Designing a nanobody against the KH domain of Era

The target is the KH type-2 domain of the GTPase Era from Ehrlichia ruminantium.

Target sequence: LRHELPYSLSVVTELVEEKEDNSLIIKQVIYVTKGSHKTIILGKKGEMVKKISMESKSDLENILQVKVHLFLFVKVRE

Starting nanobody, numbered sequentially like the target rather than by an antibody scheme: EVQLVESGGGVVQPGGSLRLSCVASRISSSSFVAAWYRQTPGNQRDWLATIAGSRFKNYADSVKGRFTVSRDNAKNTVYLQMNSLRPEDTALYYCRDVLGNYWGQGTLVTVSS

Co-folded model of the target and the binder:
């Protein structure tokens, strides 16, 4: 996740929850220190963050052997 | 920095039991997705069990019914209860923080008469 960014960032997992169909909901937040860093991570119309999310979801599903619903947000840390 | 420390390994006779512990620092217990693996010399680490959220648990077929994963959120600790141990269970056992991709250094389990 972090290898694609030259800037300091942190990733926090906000929620891990099991659904009735035995899939997992995982919510993670990427914290950046500046609004400009947020813009870079999001990309045009959120294209970059969508790519990161899809790749991370695929990796997690392979590791965990379960379907994962990954929700990835970007916030500026005050 | 996240640190994972496994403990509880040792020598046990076939049919015996052991409980392994994995203590995690600086991880919220509600956000901790932990997995147990084991490794024999010359082989890749084999996945054994995963615990996530409040109640999600999954096991490899080779250990289902014999091993149980659990957690104590107050101690930020994940356990692997191993029952009905066999010589084939002899390995170095690892705990993993799946979401952070951190590994412990392992605890050795030897099942021998």
């Amino acid at each position: 996740l972090r290898h694609e960014l030259p800037y300091s960032l942190s990733v926090v997992t906000e929620l891990v929850e099991e659904k009735e169909d035995n899939s997992l909901i995982i919510k993670q937040v990427i914290y950046v220190t500046k609004g400009s860093h947020k813009t870079i991570i999001l990309g045009k119309k959120g294209e970059m963050v969508k790519k990161i999310s899809m790749e991370s979801k695929s990796d997690l599903e392979n590791i965990l052997q379960v379907k994962v619903h990954l929700f990835l947000f970007v916030k500026v840390r005050e | 920095e996240v640190q994972l420390v496994e403990s509880g390994g040792g020598v046990v006779q076939p049919g015996g039991s052991l409980r392994l512990s994995c203590v995690a620092s600086r991880i919220s217990s509600s956000s901790f997705v932990a997995a147990w693996y084991r490794q024999t010399p010359g082989n890749q680490r084999d996945w054994l069990a995963t615990i996530a959220g409040s109640r999600f648990k999954n096991y490899a077929d080779s250990v289902k019914g014999r091993f149980t994963v659990s957690r104590d959120n107050a101690k930020n600790t994940v356990y692997l209860q191993m029952n009905s141990l066999r010589p084939e269970d002899t390995a170095l056992y690892y705990c993993r923080d799946v979401l952070g991709n951190y590994w412990g250094q392992g605890t050795l389990v030897t099942v021998s008469s």

Every structure and binding outcome here comes from computation, and none from experiment.

Round 1. What happens when the nanobody's CDR2 takes p.Gly53Asp? Result: The substitution is predicted to weaken binding. Gly53 only grazes Val16 on a target strand, and with aspartate the model cannot place the nanobody reliably. A charge may be unwelcome beside that hydrophobic residue, or the loop may need glycine's flexibility. The starting design remains the running best.

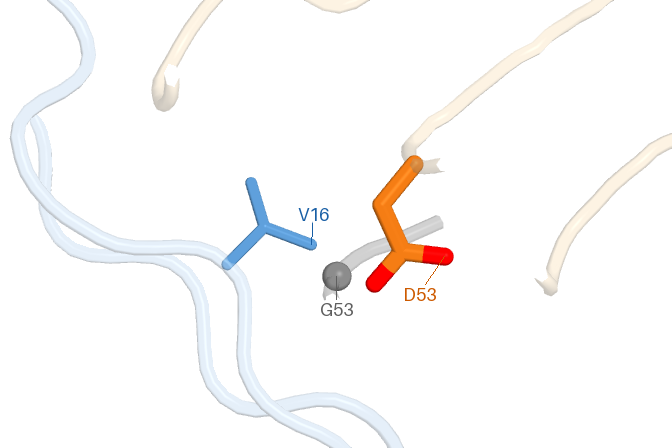
p.Gly53Asp beside target Val16, with the old side chain in gray, the new one in orange and target residues in blue. Each close-up shows one of several predicted models, with close polar atoms joined by dashes; the text follows the consensus of the predictions, so the two can differ.

Round 2. How does CDR3 respond to p.Val98Glu together with p.Leu99Tyr? Result: Affinity is expected to stay about the same. Val98 rests against the target's helical Ile63 and Leu64, and Leu99 against Thr13, Ile26 and Leu60. The variant has no dependable pose, so contacts cannot explain why a charge and a ring leave the outcome level. Neither is kept.

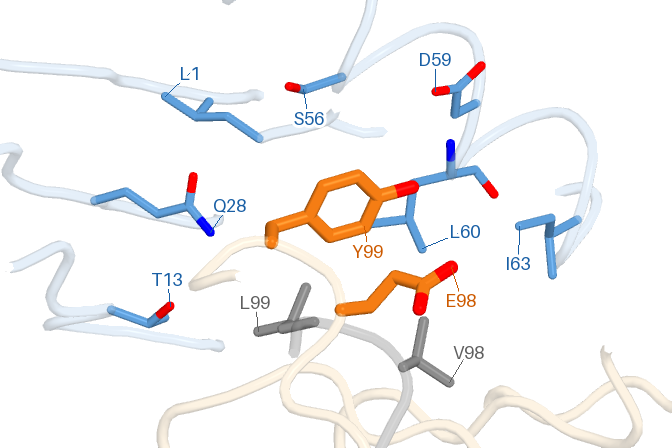
p.Val98Glu and p.Leu99Tyr, with target residues including Thr13, Gln28, Leu60 and Ile63.

Round 3. What about p.Val33Tyr in CDR1, paired with p.Ala52Val in CDR2? Result: This variant is less likely to bind, by the model. Val33 lies against target Val16 and Leu64, and Ala52 against Leu24. Both replacements add bulk and could crowd this hydrophobic patch, but the new pose is uncertain and their effects cannot be separated. The pair is dropped.

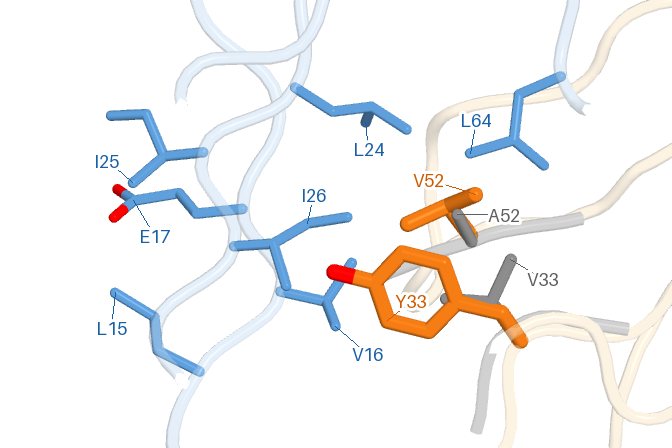
p.Val33Tyr and p.Ala52Val laid onto the earlier design's pose, near target Val16, Leu24, Ile26 and Leu64.

Round 4. What does p.Leu99Phe do by itself in CDR3? Result: It is expected to reduce affinity. Leucine reaches the target's Thr13, Ile26 and Leu60, whereas phenylalanine leaves the docking unresolved. A rigid ring may fit less easily between strand and helix, although the level outcome with Tyr99 and Glu98 cautions against a general rule. Leu99 stays.

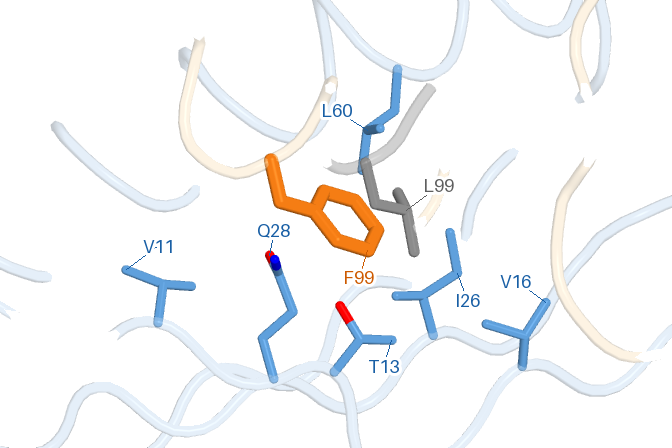
p.Leu99Phe among target residues including Thr13, Ile26, Gln28 and Leu60.

Round 5. How does the nanobody fare with p.Ala52Met in CDR2? Result: Weaker binding is predicted. Alanine's methyl group meets target Leu24, and the methionine variant finds no trustworthy pose. Both residues are nonpolar, so a shortage of room is the likelier explanation. The running best keeps Ala52.

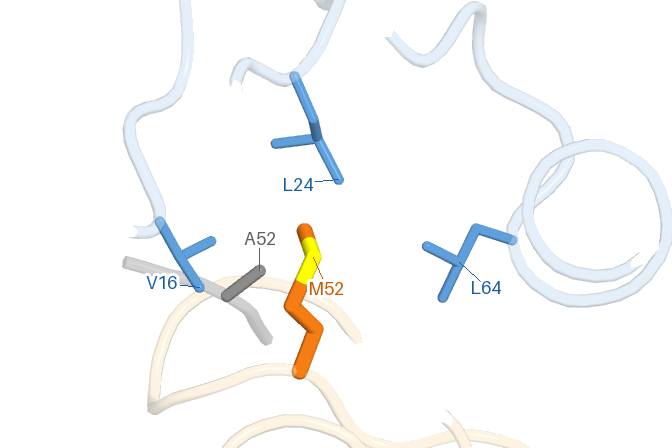
p.Ala52Met with target Val16, Leu24 and Leu64.

Round 6. What follows from p.Ser31Leu in CDR1 and p.Phe56Val in CDR2? Result: The pair is predicted to strengthen binding greatly, and becomes the running best. Leu31 gives up serine's hydrogen bond to the target's Thr13 backbone, but still touches Thr13 and now reaches Leu15. Val56 retains phenylalanine's contacts with target Glu18, Leu24 and Val66, and adds Asn22.

Elsewhere, the nanobody's Trp47 meets Gln65, its Thr50 meets Leu64, and its Arg55 hydrogen-bonds to the Lys19 backbone. Leucine may cover the strand better, and the smaller valine may let CDR2 settle closer, but neither can be credited alone.

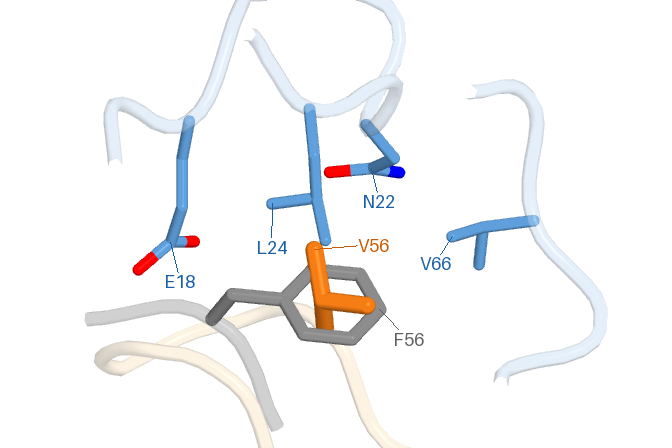
p.Phe56Val with target Glu18, Asn22, Leu24 and Val66.

Round 7. Where do p.Ser28Pro in CDR1 and p.Arg55His in CDR2 take the design? Result: They are expected to enhance affinity, and both join the running best. Position 28 makes no lasting target contact with either residue. His55 loses arginine's hydrogen bond to target Asn22, but still leans on Glu18, bonds to it through its own backbone, and bonds to the Lys19 backbone. New hydrogen bonds join nanobody Thr50 to the Leu64 backbone and Ser54 to Glu18. Proline might stiffen CDR1, or compact histidine might seat CDR2 better.

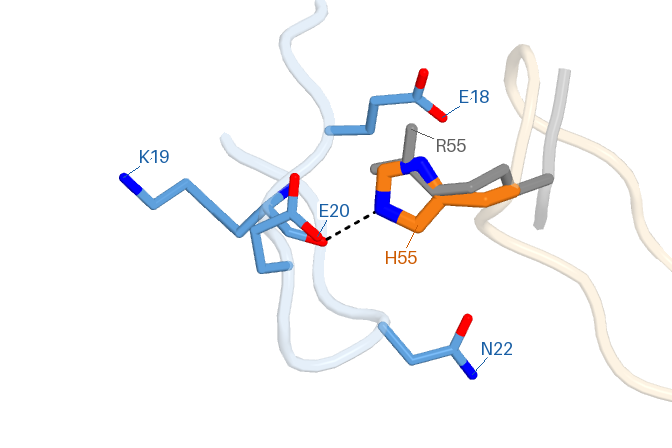
p.Arg55His with target Glu18, Lys19, Glu20 and Asn22.

Round 8. What is the effect of p.Ser30Thr in CDR1 combined with p.Val98Ile in CDR3? Result: Together they are expected to hurt binding. Thr30 skims target Val16 just as serine does. Ile98 touches Ile63 but loses valine's contact with Leu64, so the larger side chain may fit the target helix less well, though Thr30 could share the blame. Neither is carried forward.

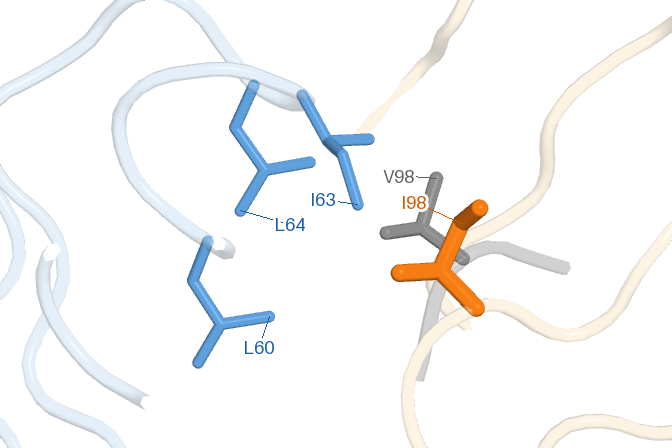
p.Val98Ile with target Leu60, Ile63 and Leu64.

Round 9. How do p.Ser30Ile in CDR1 and p.Val56Pro in CDR2 compare with the running best? Result: The model makes this variant far less likely to bind. Position 30 still just brushes target Val16. Pro56 loses valine's backbone hydrogen bond to Glu18 and its contacts with Glu18, Leu24 and Val66, retaining only a faint touch on Asn22. Nanobody Thr50 also lets go of Leu64. Proline has no backbone NH and restricts loop shape, which could explain these losses, but it is not tested alone. Both substitutions are discarded.

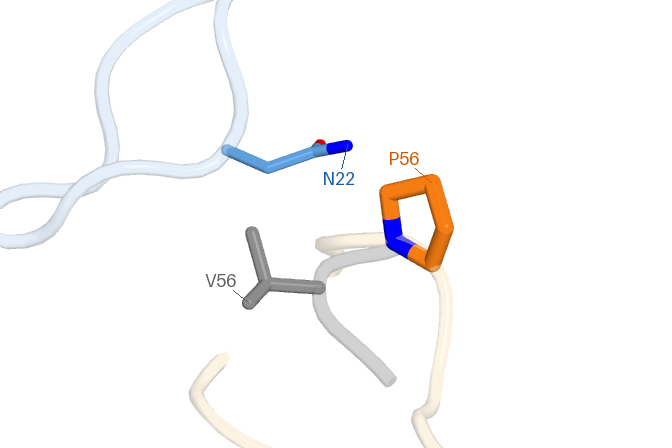
p.Val56Pro near target Asn22, with the old binder laid onto the new pose.

Round 10. What comes of placing p.Thr50Phe and p.Asn58His in CDR2? Result: A large drop in affinity is predicted. Thr50 rests on target Leu64 and hydrogen-bonds to its backbone, while Asn58 bonds to the backbone of Gln65. The variant cannot be positioned with confidence. Short polar side chains plausibly suit the exposed backbone where the target helix ends, and rings may not. The running best is unchanged.

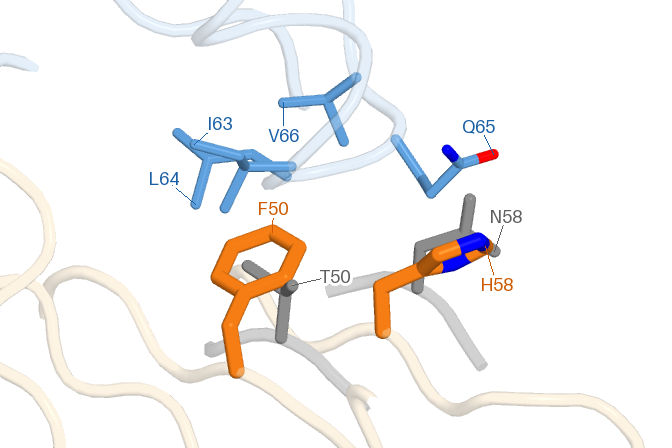
p.Thr50Phe and p.Asn58His with target Ile63, Leu64, Gln65 and Val66.

Round 11. And p.Val33Phe in CDR1 with p.His55Lys in CDR2? Result: These are predicted to weaken binding sharply. Phe33 adds target Leu24 to valine's partners, Val16 and Leu64. Lys55, despite its complementary charge, hardly reaches Glu18 and lacks histidine's hydrogen bonds to Glu18 and Lys19.

Nanobody Trp47 leaves Gln65, and Thr50 leaves Leu64 to bond with the Ile63 backbone. Leu31 gains Val16, and the Leu99 backbone bonds to Gln28. This suggests a shifted binder whose new contacts do not repay the old ones. The pair is set aside.

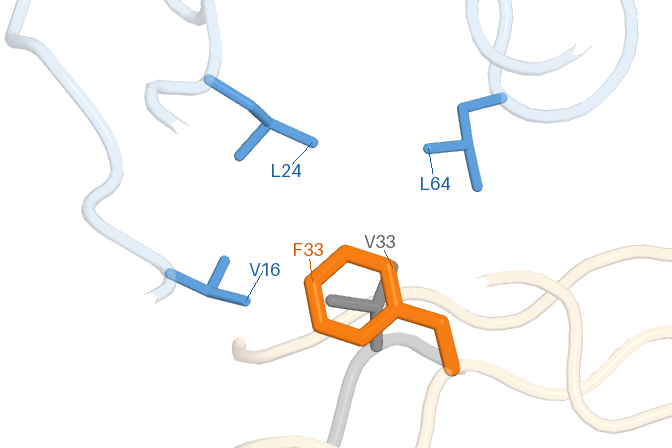
p.Val33Phe with target Val16, Leu24 and Leu64.

Round 12. What changes when CDR2 carries p.Ala52Val and p.His55Gly? Result: Affinity is expected to fall. Val52, though larger than alanine, only grazes target Leu24 and Glu18, and Gly55 keeps none of histidine's contacts. Nanobody Val56 loses Glu18, and Thr50 loses its bond to the Leu64 backbone. Leu31 again gains Val16 and Leu99 again bonds to Gln28, but CDR2 appears to have loosened, through either substitution or both. Ala52 and His55 remain.

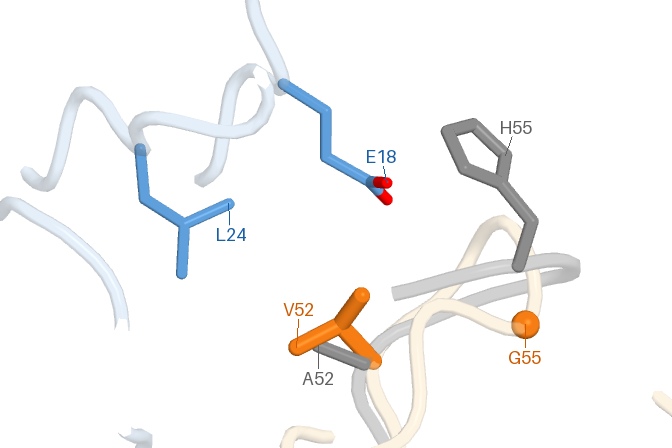
p.Ala52Val and p.His55Gly near target Glu18 and Leu24, with the old binder laid onto the new pose.

Round 13. What does the single CDR2 substitution p.Asn58Met bring? Result: It is expected to hurt binding badly. Methionine lies against target Gln65 and Val66 but cannot reproduce asparagine's hydrogen bond to the Gln65 backbone, and nanobody Val56 loses Val66. Nonpolar contact seems a poor exchange for a well-placed amide here, and Asn58 is retained.

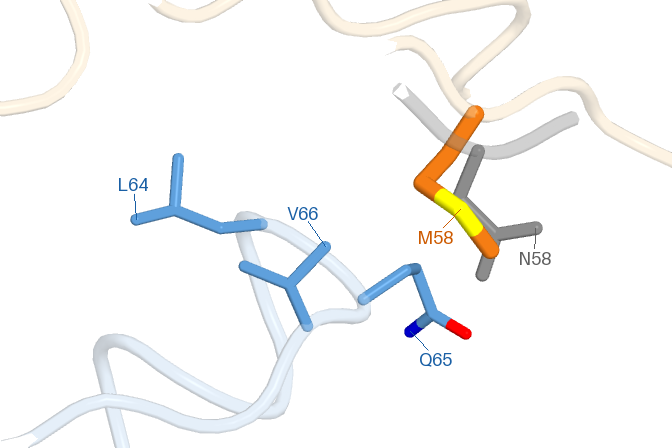
p.Asn58Met with target Leu64, Gln65 and Val66.

Round 14. How does p.Asn58Tyr behave at the same position? Result: By the model, binding becomes much less likely, and no reliable pose emerges. Tyrosine can donate a hydrogen bond, but its hydroxyl sits much farther out than the amide that reaches the target's Gln65 backbone. Taken with methionine and histidine, this suggests that length and geometry matter as well as polarity. The running best stands.

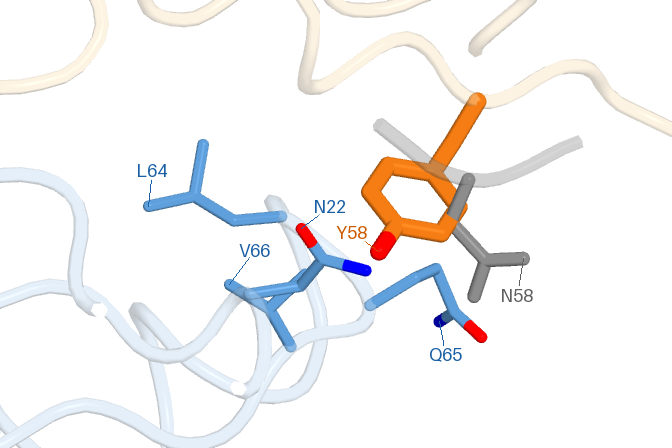
p.Asn58Tyr with target Asn22, Leu64, Gln65 and Val66.

Round 15. What happens in CDR3 with p.Val98Thr? Result: Stronger binding is predicted, and this becomes the running best. Threonine has nearly valine's shape and keeps the contacts with target Ile63 and Leu64, while nanobody Val33 loses Leu64. Its hydroxyl might suit a partly exposed position, but no new hydrogen bond to the target appears, and the contacts do not explain the gain.

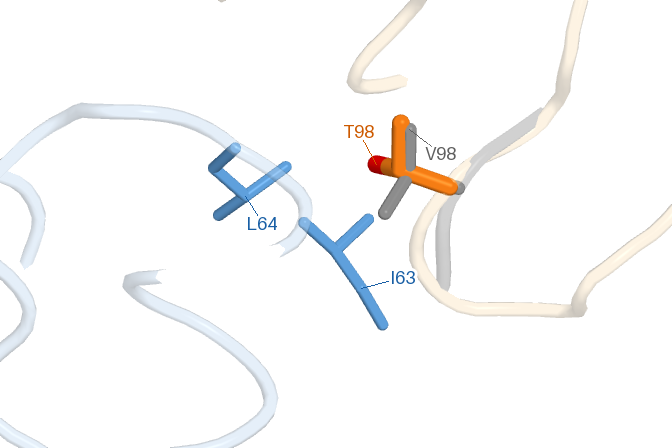
p.Val98Thr with target Ile63 and Leu64.

Round 16. What do the neighboring CDR2 substitutions p.Gly53Arg and p.Ser54Gln produce? Result: Predicted affinity is essentially unchanged. Where glycine merely skims target Glu18, Arg53 lies along Val16 and Glu18, hydrogen-bonds to the Val16 backbone, and bonds to Glu18 through its own backbone. Nanobody Ala52 also reaches Glu18. Gln54 keeps the backbone bond to Glu18 but loses serine's side-chain bond. Gains and losses may cancel, and the pair is not adopted.

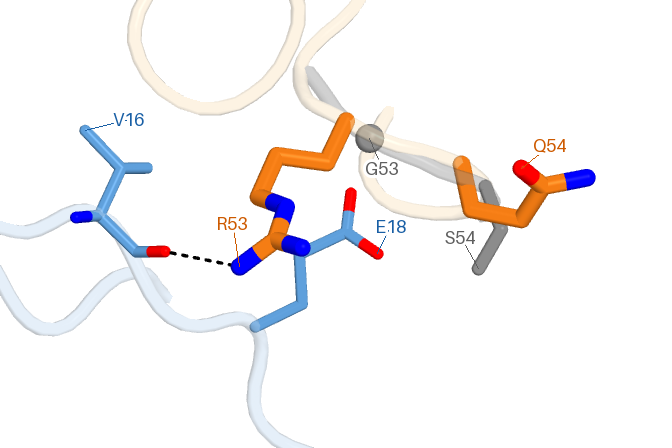
p.Gly53Arg and p.Ser54Gln with target Val16 and Glu18.

Round 17. What does p.Ser30Ile do in CDR1 without a second substitution? Result: It is predicted to weaken binding. Isoleucine gets no more purchase on target Val16 than serine, and the adjacent nanobody Leu31 loses Thr13. A bulky, branched residue may disturb the loop while burying little surface. Ser30 stays in the running best.

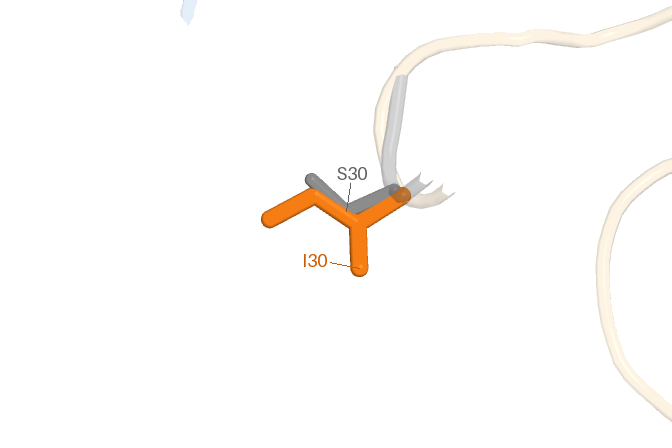
p.Ser30Ile, with no target residue close enough to be drawn.

Round 18. And what of p.Gly53Arg alone in CDR2? Result: It is expected to reduce affinity substantially, and is not kept. Arg53 again rests on target Glu18 and bonds to it through its own backbone, but lacks the Val16 contacts seen alongside Gln54. Nanobody Ala52 gains contact with Glu18 and His55 a hydrogen bond to it, while the Lys57 backbone loses its bond to Asn22. Arginine's fit apparently depends on its neighbor, and more contact with Glu18 does not guarantee a better prediction.

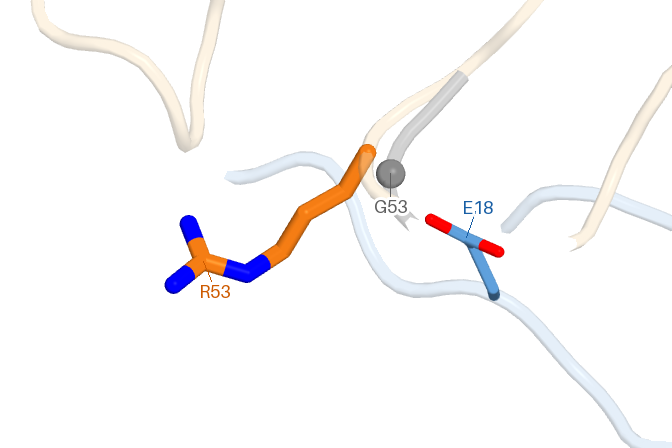
p.Gly53Arg with target Glu18.

Round 19. What is the consequence of p.Arg96Asn at the base of CDR3? Result: The nanobody is far less likely to bind, by the model. Arg96 only brushes target Ile63, and asparagine makes no stable target contact. Nanobody Asn58 now leans on Gln65, while Lys57 loses its backbone bond to Asn22. These small changes hardly account for the drop, so arginine may help by supporting the loop or through its charge. Arg96 is retained.

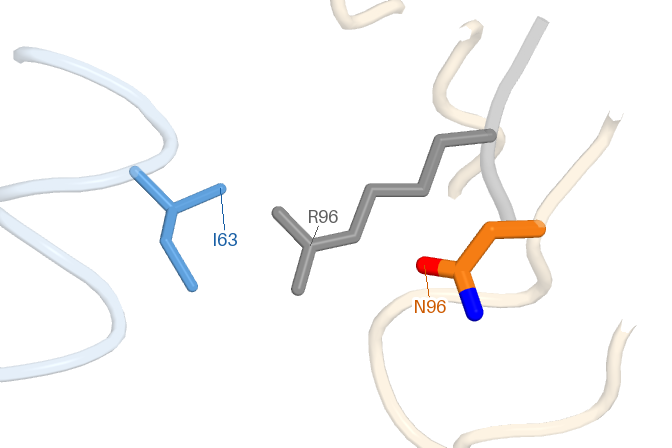
p.Arg96Asn with target Ile63.

The best design overall comes from round 15 and carries p.Ser28Pro, p.Ser31Leu, p.Arg55His, p.Phe56Val and p.Val98Thr. It is predicted to bind far better than the starting nanobody, with moderate confidence in the modelled interface.

Final sequence: EVQLVESGGGVVQPGGSLRLSCVASRIPSSLFVAAWYRQTPGNQRDWLATIAGSHVKNYADSVKGRFTVSRDNAKNTVYLQMNSLRPEDTALYYCRDTLGNYWGQGTLVTVSS

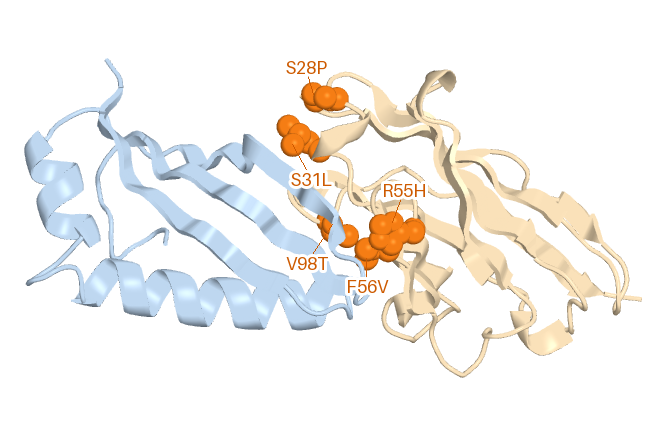
The whole final complex, with the target in pale blue, the binder in pale orange and the side chains that differ from the start as orange spheres.

What does this target want from a binder? The predictions favor a CDR2 that follows the target's Glu18, Lys19 and Asn22, hydrogen-bonding largely through the backbone of binder residues 54 to 57. They favor a small hydroxyl at Ser54 for Glu18, His55 for Glu18 and the Lys19 backbone, and compact Val56 against Leu24 and Val66. Where the target helix ends, they favor short polar side chains, with Thr50 bonding to the Leu64 backbone and Asn58 to that of Gln65, while framework Trp47 rests on Gln65.

On the remaining surface, the predictions favor side chains of modest size: binder Leu31 on target Thr13 and Leu15, Val33 on Val16, Ala52 on Leu24, Thr98 on Ile63 and Leu64, and Leu99 on Ile26. They also favor keeping the binder's Ser30, Gly53 and Arg96, little as these touch the target.

The predictions argue against methionine at binder position 52, methionine or tyrosine at 58, phenylalanine at 99, isoleucine at 30, asparagine at 96, and aspartate or arginine introduced alone at 53. Aromatic rings at 33 or 50, lysine or glycine at 55, and proline at 56 are also disfavored, with less certainty because each is tested only in a pair.